Side-chain swaps in a nanobody against a bacterial glycosyl transferase

Target, a bacterial glycosyl transferase: MRSVLLYNLFPVNHWQEVTQSLLQNHHHDELYIHITLPWWKKWFGNRAEKQIREFLTQYTTQDHIFCSTNQKKLGEVIGFNVFRQQIDFQPFEMATYIHSKGVSRPENKNIADWTAMMGYFVLEKHAWCKEVFEKGKSLYGCNLNVVDNIDAKIPEVFRNTKFWFSGNFVSINLQKLHGAFLQTPCEPNYYGIERFWGRLCEADEAYCPFDSTPLVNHYDEPFPASRYVNAPMPPID

Starting nanobody, numbered sequentially along the chain: EVQLVESGGGLVQAGESLRLSCAASGSIAYKLNVGWYRQPPGKQREGVAAIWNTDSTKYAESVKGRFAISKANAKNTVYLQMNSLRPEDTAVYYCKVKGSSKAYWGQGTQVTVSS

Folding the sequences together gives this model.
Amino acid sequence: MRSVLLYNLFPVNHWQEVTQSLLQNHHHDELYIHITLPWWKKWFGNRAEKQIREFLTQYTTQDHIFCSTNQKKLGEVIGFNVFRQQIDFQPFEMATYIHSKGVSRPENKNIADWTAMMGYFVLEKHAWCKEVFEKGKSLYGCNLNVVDNIDAKIPEVFRNTKFWFSGNFVSINLQKLHGAFLQTPCEPNYYGIERFWGRLCEADEAYCPFDSTPLVNHYDEPFPASRYVNAPMPPID
Amino acid sequence: EVQLVESGGGLVQAGESLRLSCAASGSIAYKLNVGWYRQPPGKQREGVAAIWNTDSTKYAESVKGRFAISKANAKNTVYLQMNSLRPEDTAVYYCKVKGSSKAYWGQGTQVTVSS
């Protein structure tokens, strides 16, 4: 399957380390990056954007890098829409969406551990994703939450959502969902992308390679690689 | 379809031990993450112990050091060894296996710890 990686970057704090840790192990055929530039960095003109672009050219070419000014209400949605509007997805049989998780706050080992776990299954285990898409699955991501299967209180922001992937690193089968991916509106709010995936298909078309629940809150505790590295591939339901 | 059957519950005195079993149909439990949950009287279901498909384990703080989760892959069974039981451990205990898109729950086994 020909694949494209979509990396949505908010370039603040430890963003270079997060970017390197995510992008050094990917196996996708092409990489596009969107820079969500903080509005106060825009005040310094093109210098900030130019420096960020120069750093990113070690991973992709300049014509695969987009830049927009942040609108705090929208979060990642701006870049997600730029990807869907400006990339020709016809050559690609799958896409993967990732983002610079945790950079808007001081560096946190717990968030770094969570990001590394998602990167392991979504980026390093790229062959698993290809296998399940070839077998007819539509979405792939860690920590899949299905509303009908939840035995706890559903978070308010997901009340009307069929399912979501905690952490929002998601691969999509474009052979099945190309039209839906491009044409389904993404809600213009902070949780718009997390709520987007559950609108594209039913929960039984999603595949979860690893679920860190129960008993883990990734904001509050570390999650060492020994808990998930070398996990066997789950059978398709 | 995965079916799960819990067993090993019962009535015990505080300080005693019980061993719960969760037998799974088919040979898939070793490839999946398995958790034990409990529902105390009048409370919501809560996680107790987990074993990941890497054999890494995690415990709720209230049971750490007293409970031990393990697998017997040849028997397709997950165990919860419960030592030094307390009245607050009284609950219906459930095992859960999460597949790639579905969750499978057992019917539950009652554990009652009298003071």

None of these binders was made or tested, so all structures and binding effects are computed predictions.

If you try Ser100Asn+Ser101Phe in the binder's CDR3, what outcome for binding do you anticipate?

Prediction: A large decline, so the starting design remains the reference. Ser100 rests against target Tyr207, pairs backbones with Cys208 and hydrogen-bonds to Pro235 and Asp237. Asn100 keeps only the Pro235 bond, while Phe101 trades a backbone bond to target Asp237 for contact with Ala203 and Asp204. Larger side chains may dislodge the loop, though neither swap can be blamed alone.

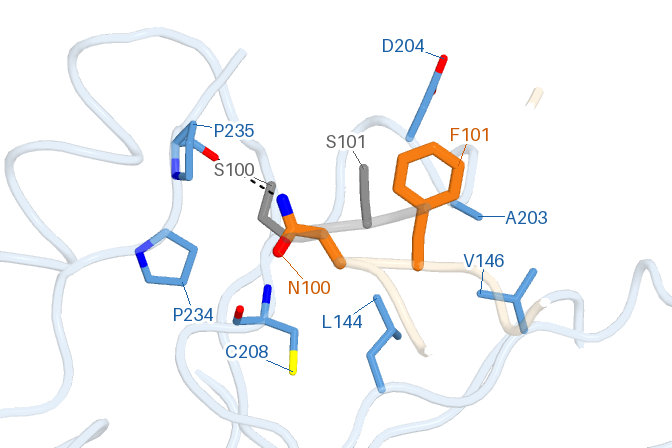
Ser100Asn+Ser101Phe, with old side chains gray, new ones orange and target residues, including Ala203, Asp204, Cys208 and Pro235, blue. The close-ups each come from a single predicted structure, whose polar contacts are dashed; some don't hold up in repeat predictions, and the text doesn't count them.

Does Asn53Thr+Ala103Ser compromise binding relative to the reference?

Prediction: No, modelled binding improves, and this variant becomes the reference. In CDR2, Thr53 still touches target Pro232 but lacks asparagine's bond to its backbone. In CDR3, neither residue at 103 has a lasting target contact. The gain may arise indirectly in CDR1, where Lys31 adds a salt bridge to target Asp237 and Leu32 settles against Cys208 and Pro209.

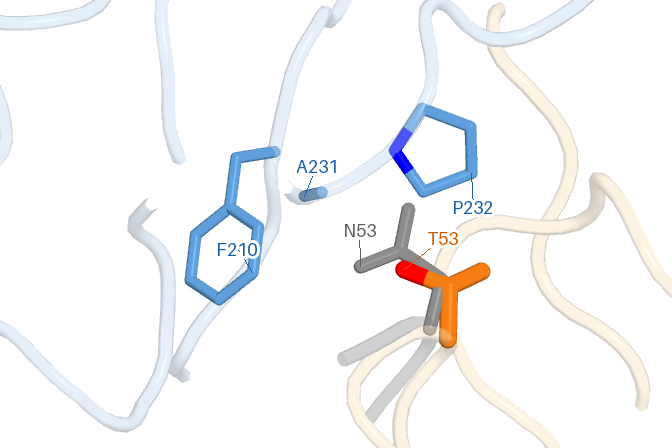
Asn53Thr beside target Phe210, Ala231 and Pro232.

How would you categorise Leu32Pro+Thr53Asn: affinity-enhancing, affinity-reducing or affinity-neutral?

Prediction: Affinity-neutral, and the reference stays. In CDR1, proline keeps leucine's contacts with target Pro209, Phe210 and Pro234 but loses Cys208. Asn53 recovers its bond to the backbone of target Pro232. The swaps may offset each other, or each may matter little.

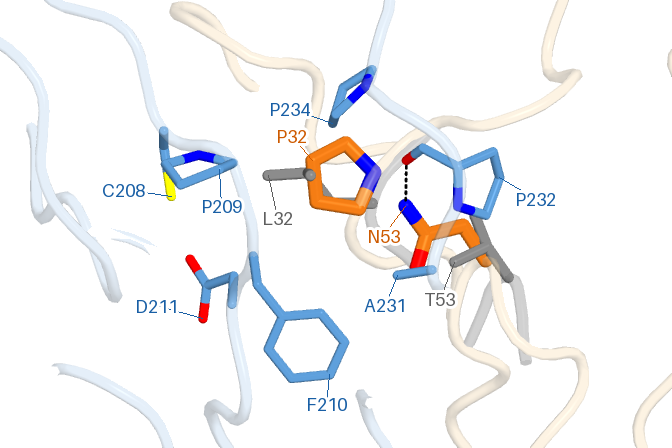
Leu32Pro+Thr53Asn with target Cys208, Pro209, Phe210, Pro232 and Pro234.

Is Lys98Asn+Gly99Gln, in CDR3, expected to be affinity-enhancing or affinity-reducing?

Prediction: Expected to be reducing, so it is set aside. Lys98 forms a salt bridge with target Asp211 and reaches the backbone of Leu144. The shorter, neutral asparagine offers only a hydrogen bond to Asp211, and Gln99 merely grazes target Pro235 and Asp237. Losing the charge pair is a plausible cost, but replacing glycine may also contribute.

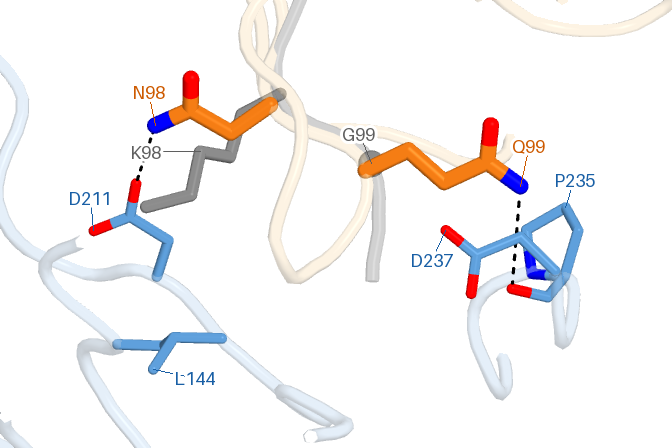
Lys98Asn+Gly99Gln with target Leu144, Asp211, Pro235 and Asp237.

What do you anticipate for binding if you try Trp52Tyr+Ser103Ala?

Prediction: A large decline, and the reference holds. In CDR2, Trp52 lies against target Phe210, Ser212, Pro214 and Val216 and bonds to the Asp211 backbone. Tyrosine exchanges Pro214 and Val216 for Phe223 and Arg227, and bonds to the Ser212 backbone instead. The broader tryptophan ring may fit this largely nonpolar patch better. However, Ala103, now touching target Asn149, undoes an earlier swap and could share the responsibility.

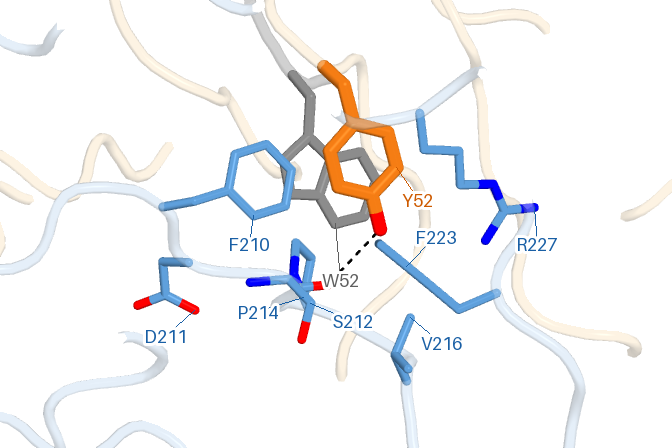
Trp52Tyr among target Phe210, Asp211, Ser212, Pro214, Val216, Phe223 and Arg227.

Does Ser100Thr compromise binding relative to the reference?

Prediction: Yes, severely, and it is not kept. Threonine retains target Tyr207 and the backbone pairing with Cys208, and adds contact with Pro234, but loses serine's hydrogen bonds to Pro235 and Asp237. Its extra methyl group may disturb their geometry in this setting. In CDR1, Tyr30, Lys31 and Leu32 also lose their respective links to target Pro235, Asp237 and Cys208.

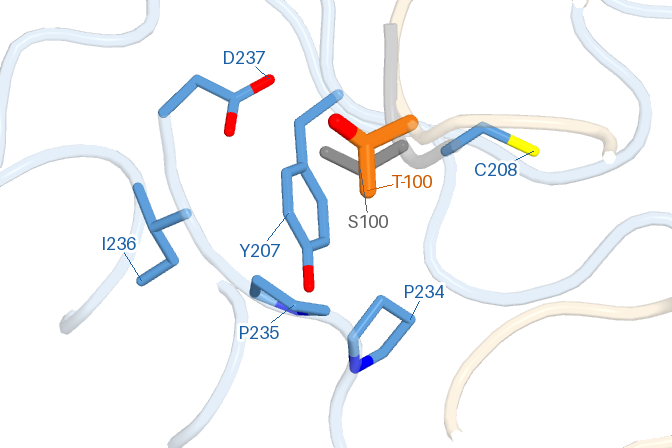
Ser100Thr with target Tyr207, Cys208, Pro234, Pro235 and Asp237.

Which category fits Ser103Thr: affinity-enhancing, affinity-reducing or affinity-neutral?

Prediction: Strongly affinity-reducing, so Ser103 stays. Neither side chain touches the target consistently, and local contacts do not explain the result. The same CDR1 links disappear as with Ser100Thr, but they vanish in many variants and say little about this position.

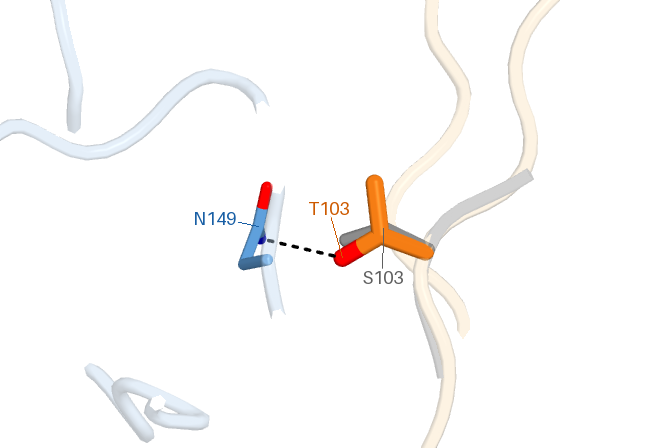
Ser103Thr with target Asn149.

Would you expect Tyr59Ile, in CDR2, to enhance or reduce affinity?

Prediction: Expected to reduce it, leaving the reference unchanged. Tyr59 only brushes target Leu215, and isoleucine makes no persistent contact. So small a direct loss hardly explains the decline. A branched side chain might instead alter how CDR2 is supported.

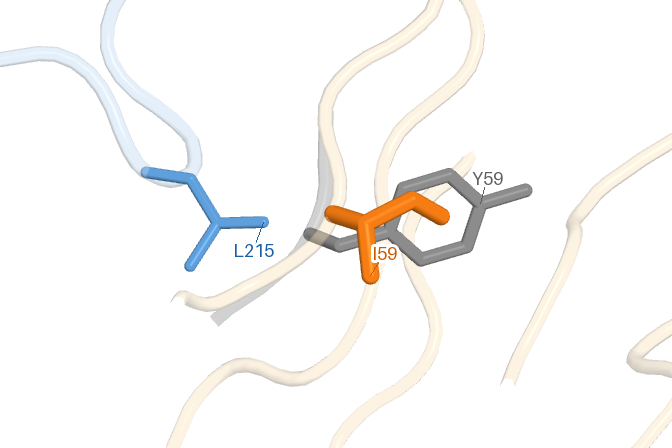
Tyr59Ile with target Leu215.

If you try Gly99Ser in CDR3, what happens to binding?

Prediction: A large decline, so glycine stays. Gly99 scarcely meets target Asp237, and serine finds no stable partner. Elsewhere, binder Lys31 loses its salt bridge to Asp237, and Trp52 leaves target Pro214. Glycine may allow a backbone shape or a close fit that a side chain obstructs, which would also agree with the Gly99Gln variant.

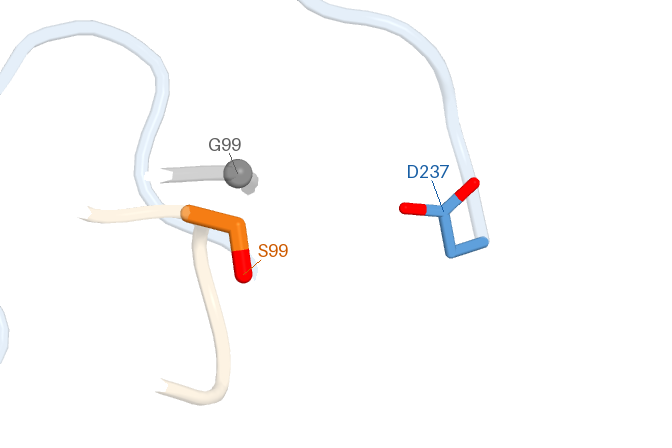
Gly99Ser with target Asp237.

Relative to the reference, does Ser100His compromise binding?

Prediction: Yes, by a wide margin, and it is dropped. Histidine lies against target Tyr207, Ile236 and Asp237 and still bonds to the backbones of Pro235 and Asp237. Its own backbone, however, no longer bonds to Cys208 or Asp237. The ring probably gains its contacts by pushing the loop out of register.

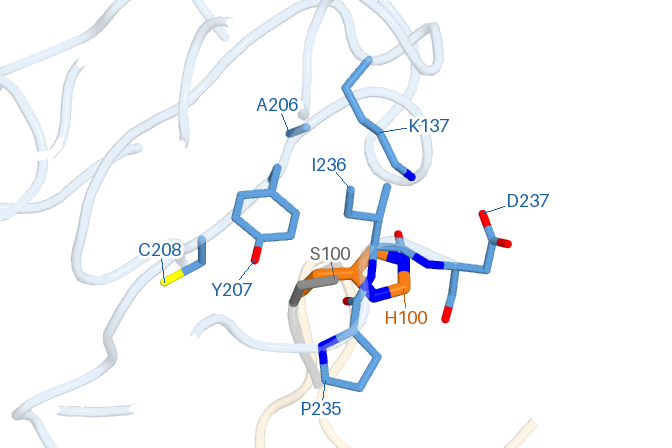
Ser100His with target Tyr207, Cys208, Pro235, Ile236 and Asp237.

How would you class Asn33His, in CDR1: affinity-enhancing, affinity-reducing or affinity-neutral?

Prediction: Affinity-enhancing, and it joins Thr53 and Ser103 in the new reference. Asn33 bonds to the backbone of target Asp211 and touches Pro214. Histidine keeps Pro214, rests against Asp211 and hydrogen-bonds to its side chain, while binder Lys58 gains contact with target Val216. A ring that can donate a hydrogen bond seems well suited to an acid lying near a proline.

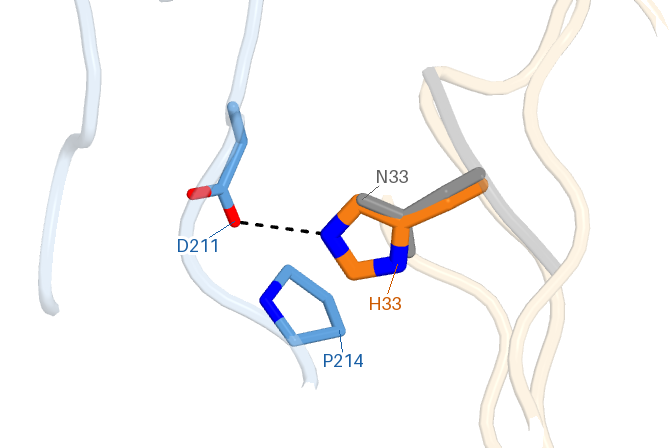
Asn33His with target Asp211 and Pro214.

Is Lys98Arg+Ser100Thr expected to be affinity-enhancing or affinity-reducing?

Prediction: Expected to be neither, so the reference stands. Arg98 preserves the salt bridge to target Asp211 and the bond to Leu144, and adds packing against Asp211. Thr100 loses the bond to target Pro235, but this time holds both Cys208 and Asp237, which may be why it is tolerated. Either Arg98 or the newly present His33 could account for the difference from Ser100Thr alone.

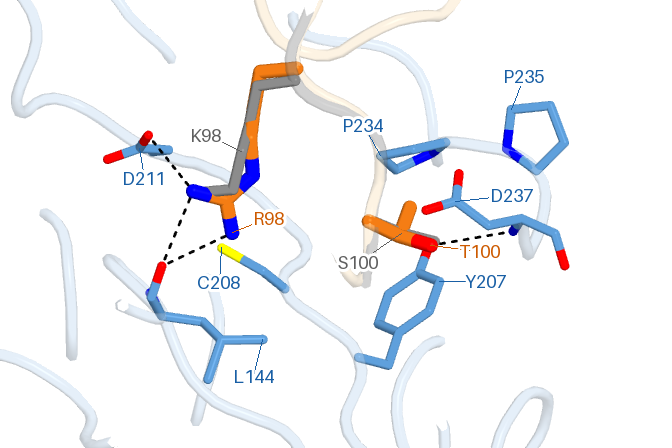
Lys98Arg+Ser100Thr with target Leu144, Tyr207, Cys208, Asp211 and Asp237.

What outcome for binding do you anticipate from Thr53Gln+Lys58Thr in CDR2?

Prediction: A decline, and neither swap is kept. Gln53 adds bonds to the backbones of target Pro209 and Pro232, plus contact with Phe210 and Ala231. Thr58 keeps target Leu215 but gives up lysine's contact with Val216 and salt bridge to Glu221. Binder Thr54 and Ser56 also lose their bonds to target Arg227. These losses appear to outweigh the gains, though the swaps cannot be judged separately.

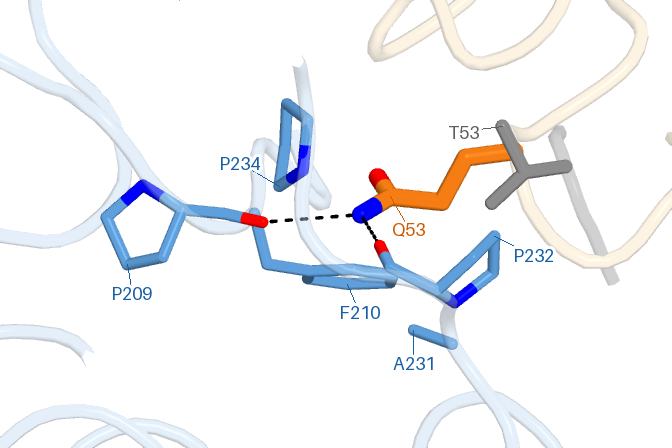
Thr53Gln with target Pro209, Phe210, Ala231 and Pro232.

Does Leu32Phe+Thr57Asn compromise binding relative to the reference?

Prediction: Yes, greatly, and the reference is retained. Leu32 nestles among target Cys208, Pro209, Phe210 and Pro234, whereas phenylalanine touches only Pro235. Neighbouring His33 loses its bond to target Asp211. In CDR2, Asn57 gains a backbone bond to target Arg227, which threonine only grazed. The aromatic ring may be too bulky for leucine's site, although this pair does not isolate it.

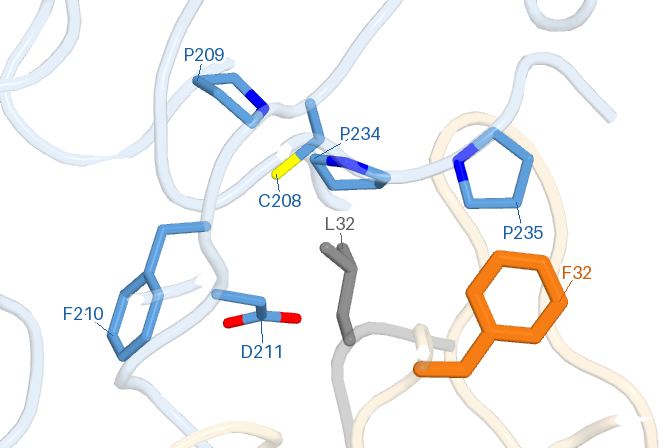
Leu32Phe with target Cys208, Pro209, Phe210, Pro234 and Pro235.

The best design overall carries Asn33His+Asn53Thr+Ala103Ser. It is predicted to bind far better than the start, and its interface is modelled with confidence.

Final nanobody: EVQLVESGGGLVQAGESLRLSCAASGSIAYKLHVGWYRQPPGKQREGVAAIWTTDSTKYAESVKGRFAISKANAKNTVYLQMNSLRPEDTAVYYCKVKGSSKSYWGQGTQVTVSS

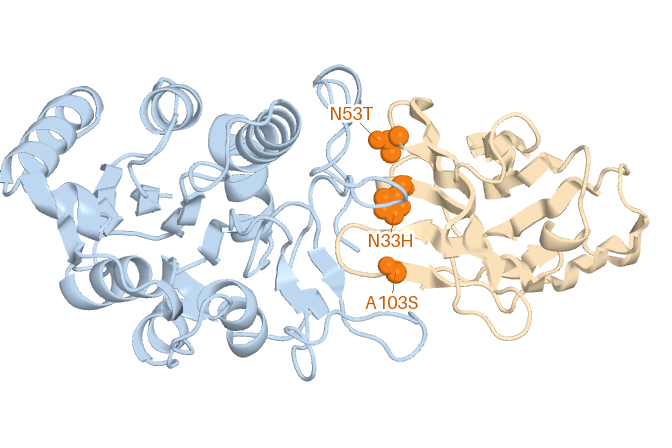
The whole final complex, with the target pale blue, the binder pale orange and the side chains that differ from the start as orange spheres.

The predictions favor a binder that grips the target's loop from Tyr207 to Val216 together with the stretch from Pro232 to Asp237. In CDR1, they favor histidine at 33, facing target Asp211, and a moderately sized nonpolar residue such as leucine at 32. In CDR2, they favor keeping Trp52 against target Phe210 and Pro214, and Lys58 opposite Glu221. In CDR3, they favor a positive charge at 98 for target Asp211, glycine at 99, and a small serine at 100 that bonds to both Cys208 and Asp237. Thr53 and Ser103 are favored as a pair, and the evidence for binder positions 32, 52, 58 and 98 also comes only from paired swaps.

The predictions argue against bulk at binder positions 32 and 100, a side chain at 99, and loss of charge at 58 or 98. They also caution against treating Tyr59 and Ser103 as free to change, since a single swap at either lowers computed binding despite little or no target contact.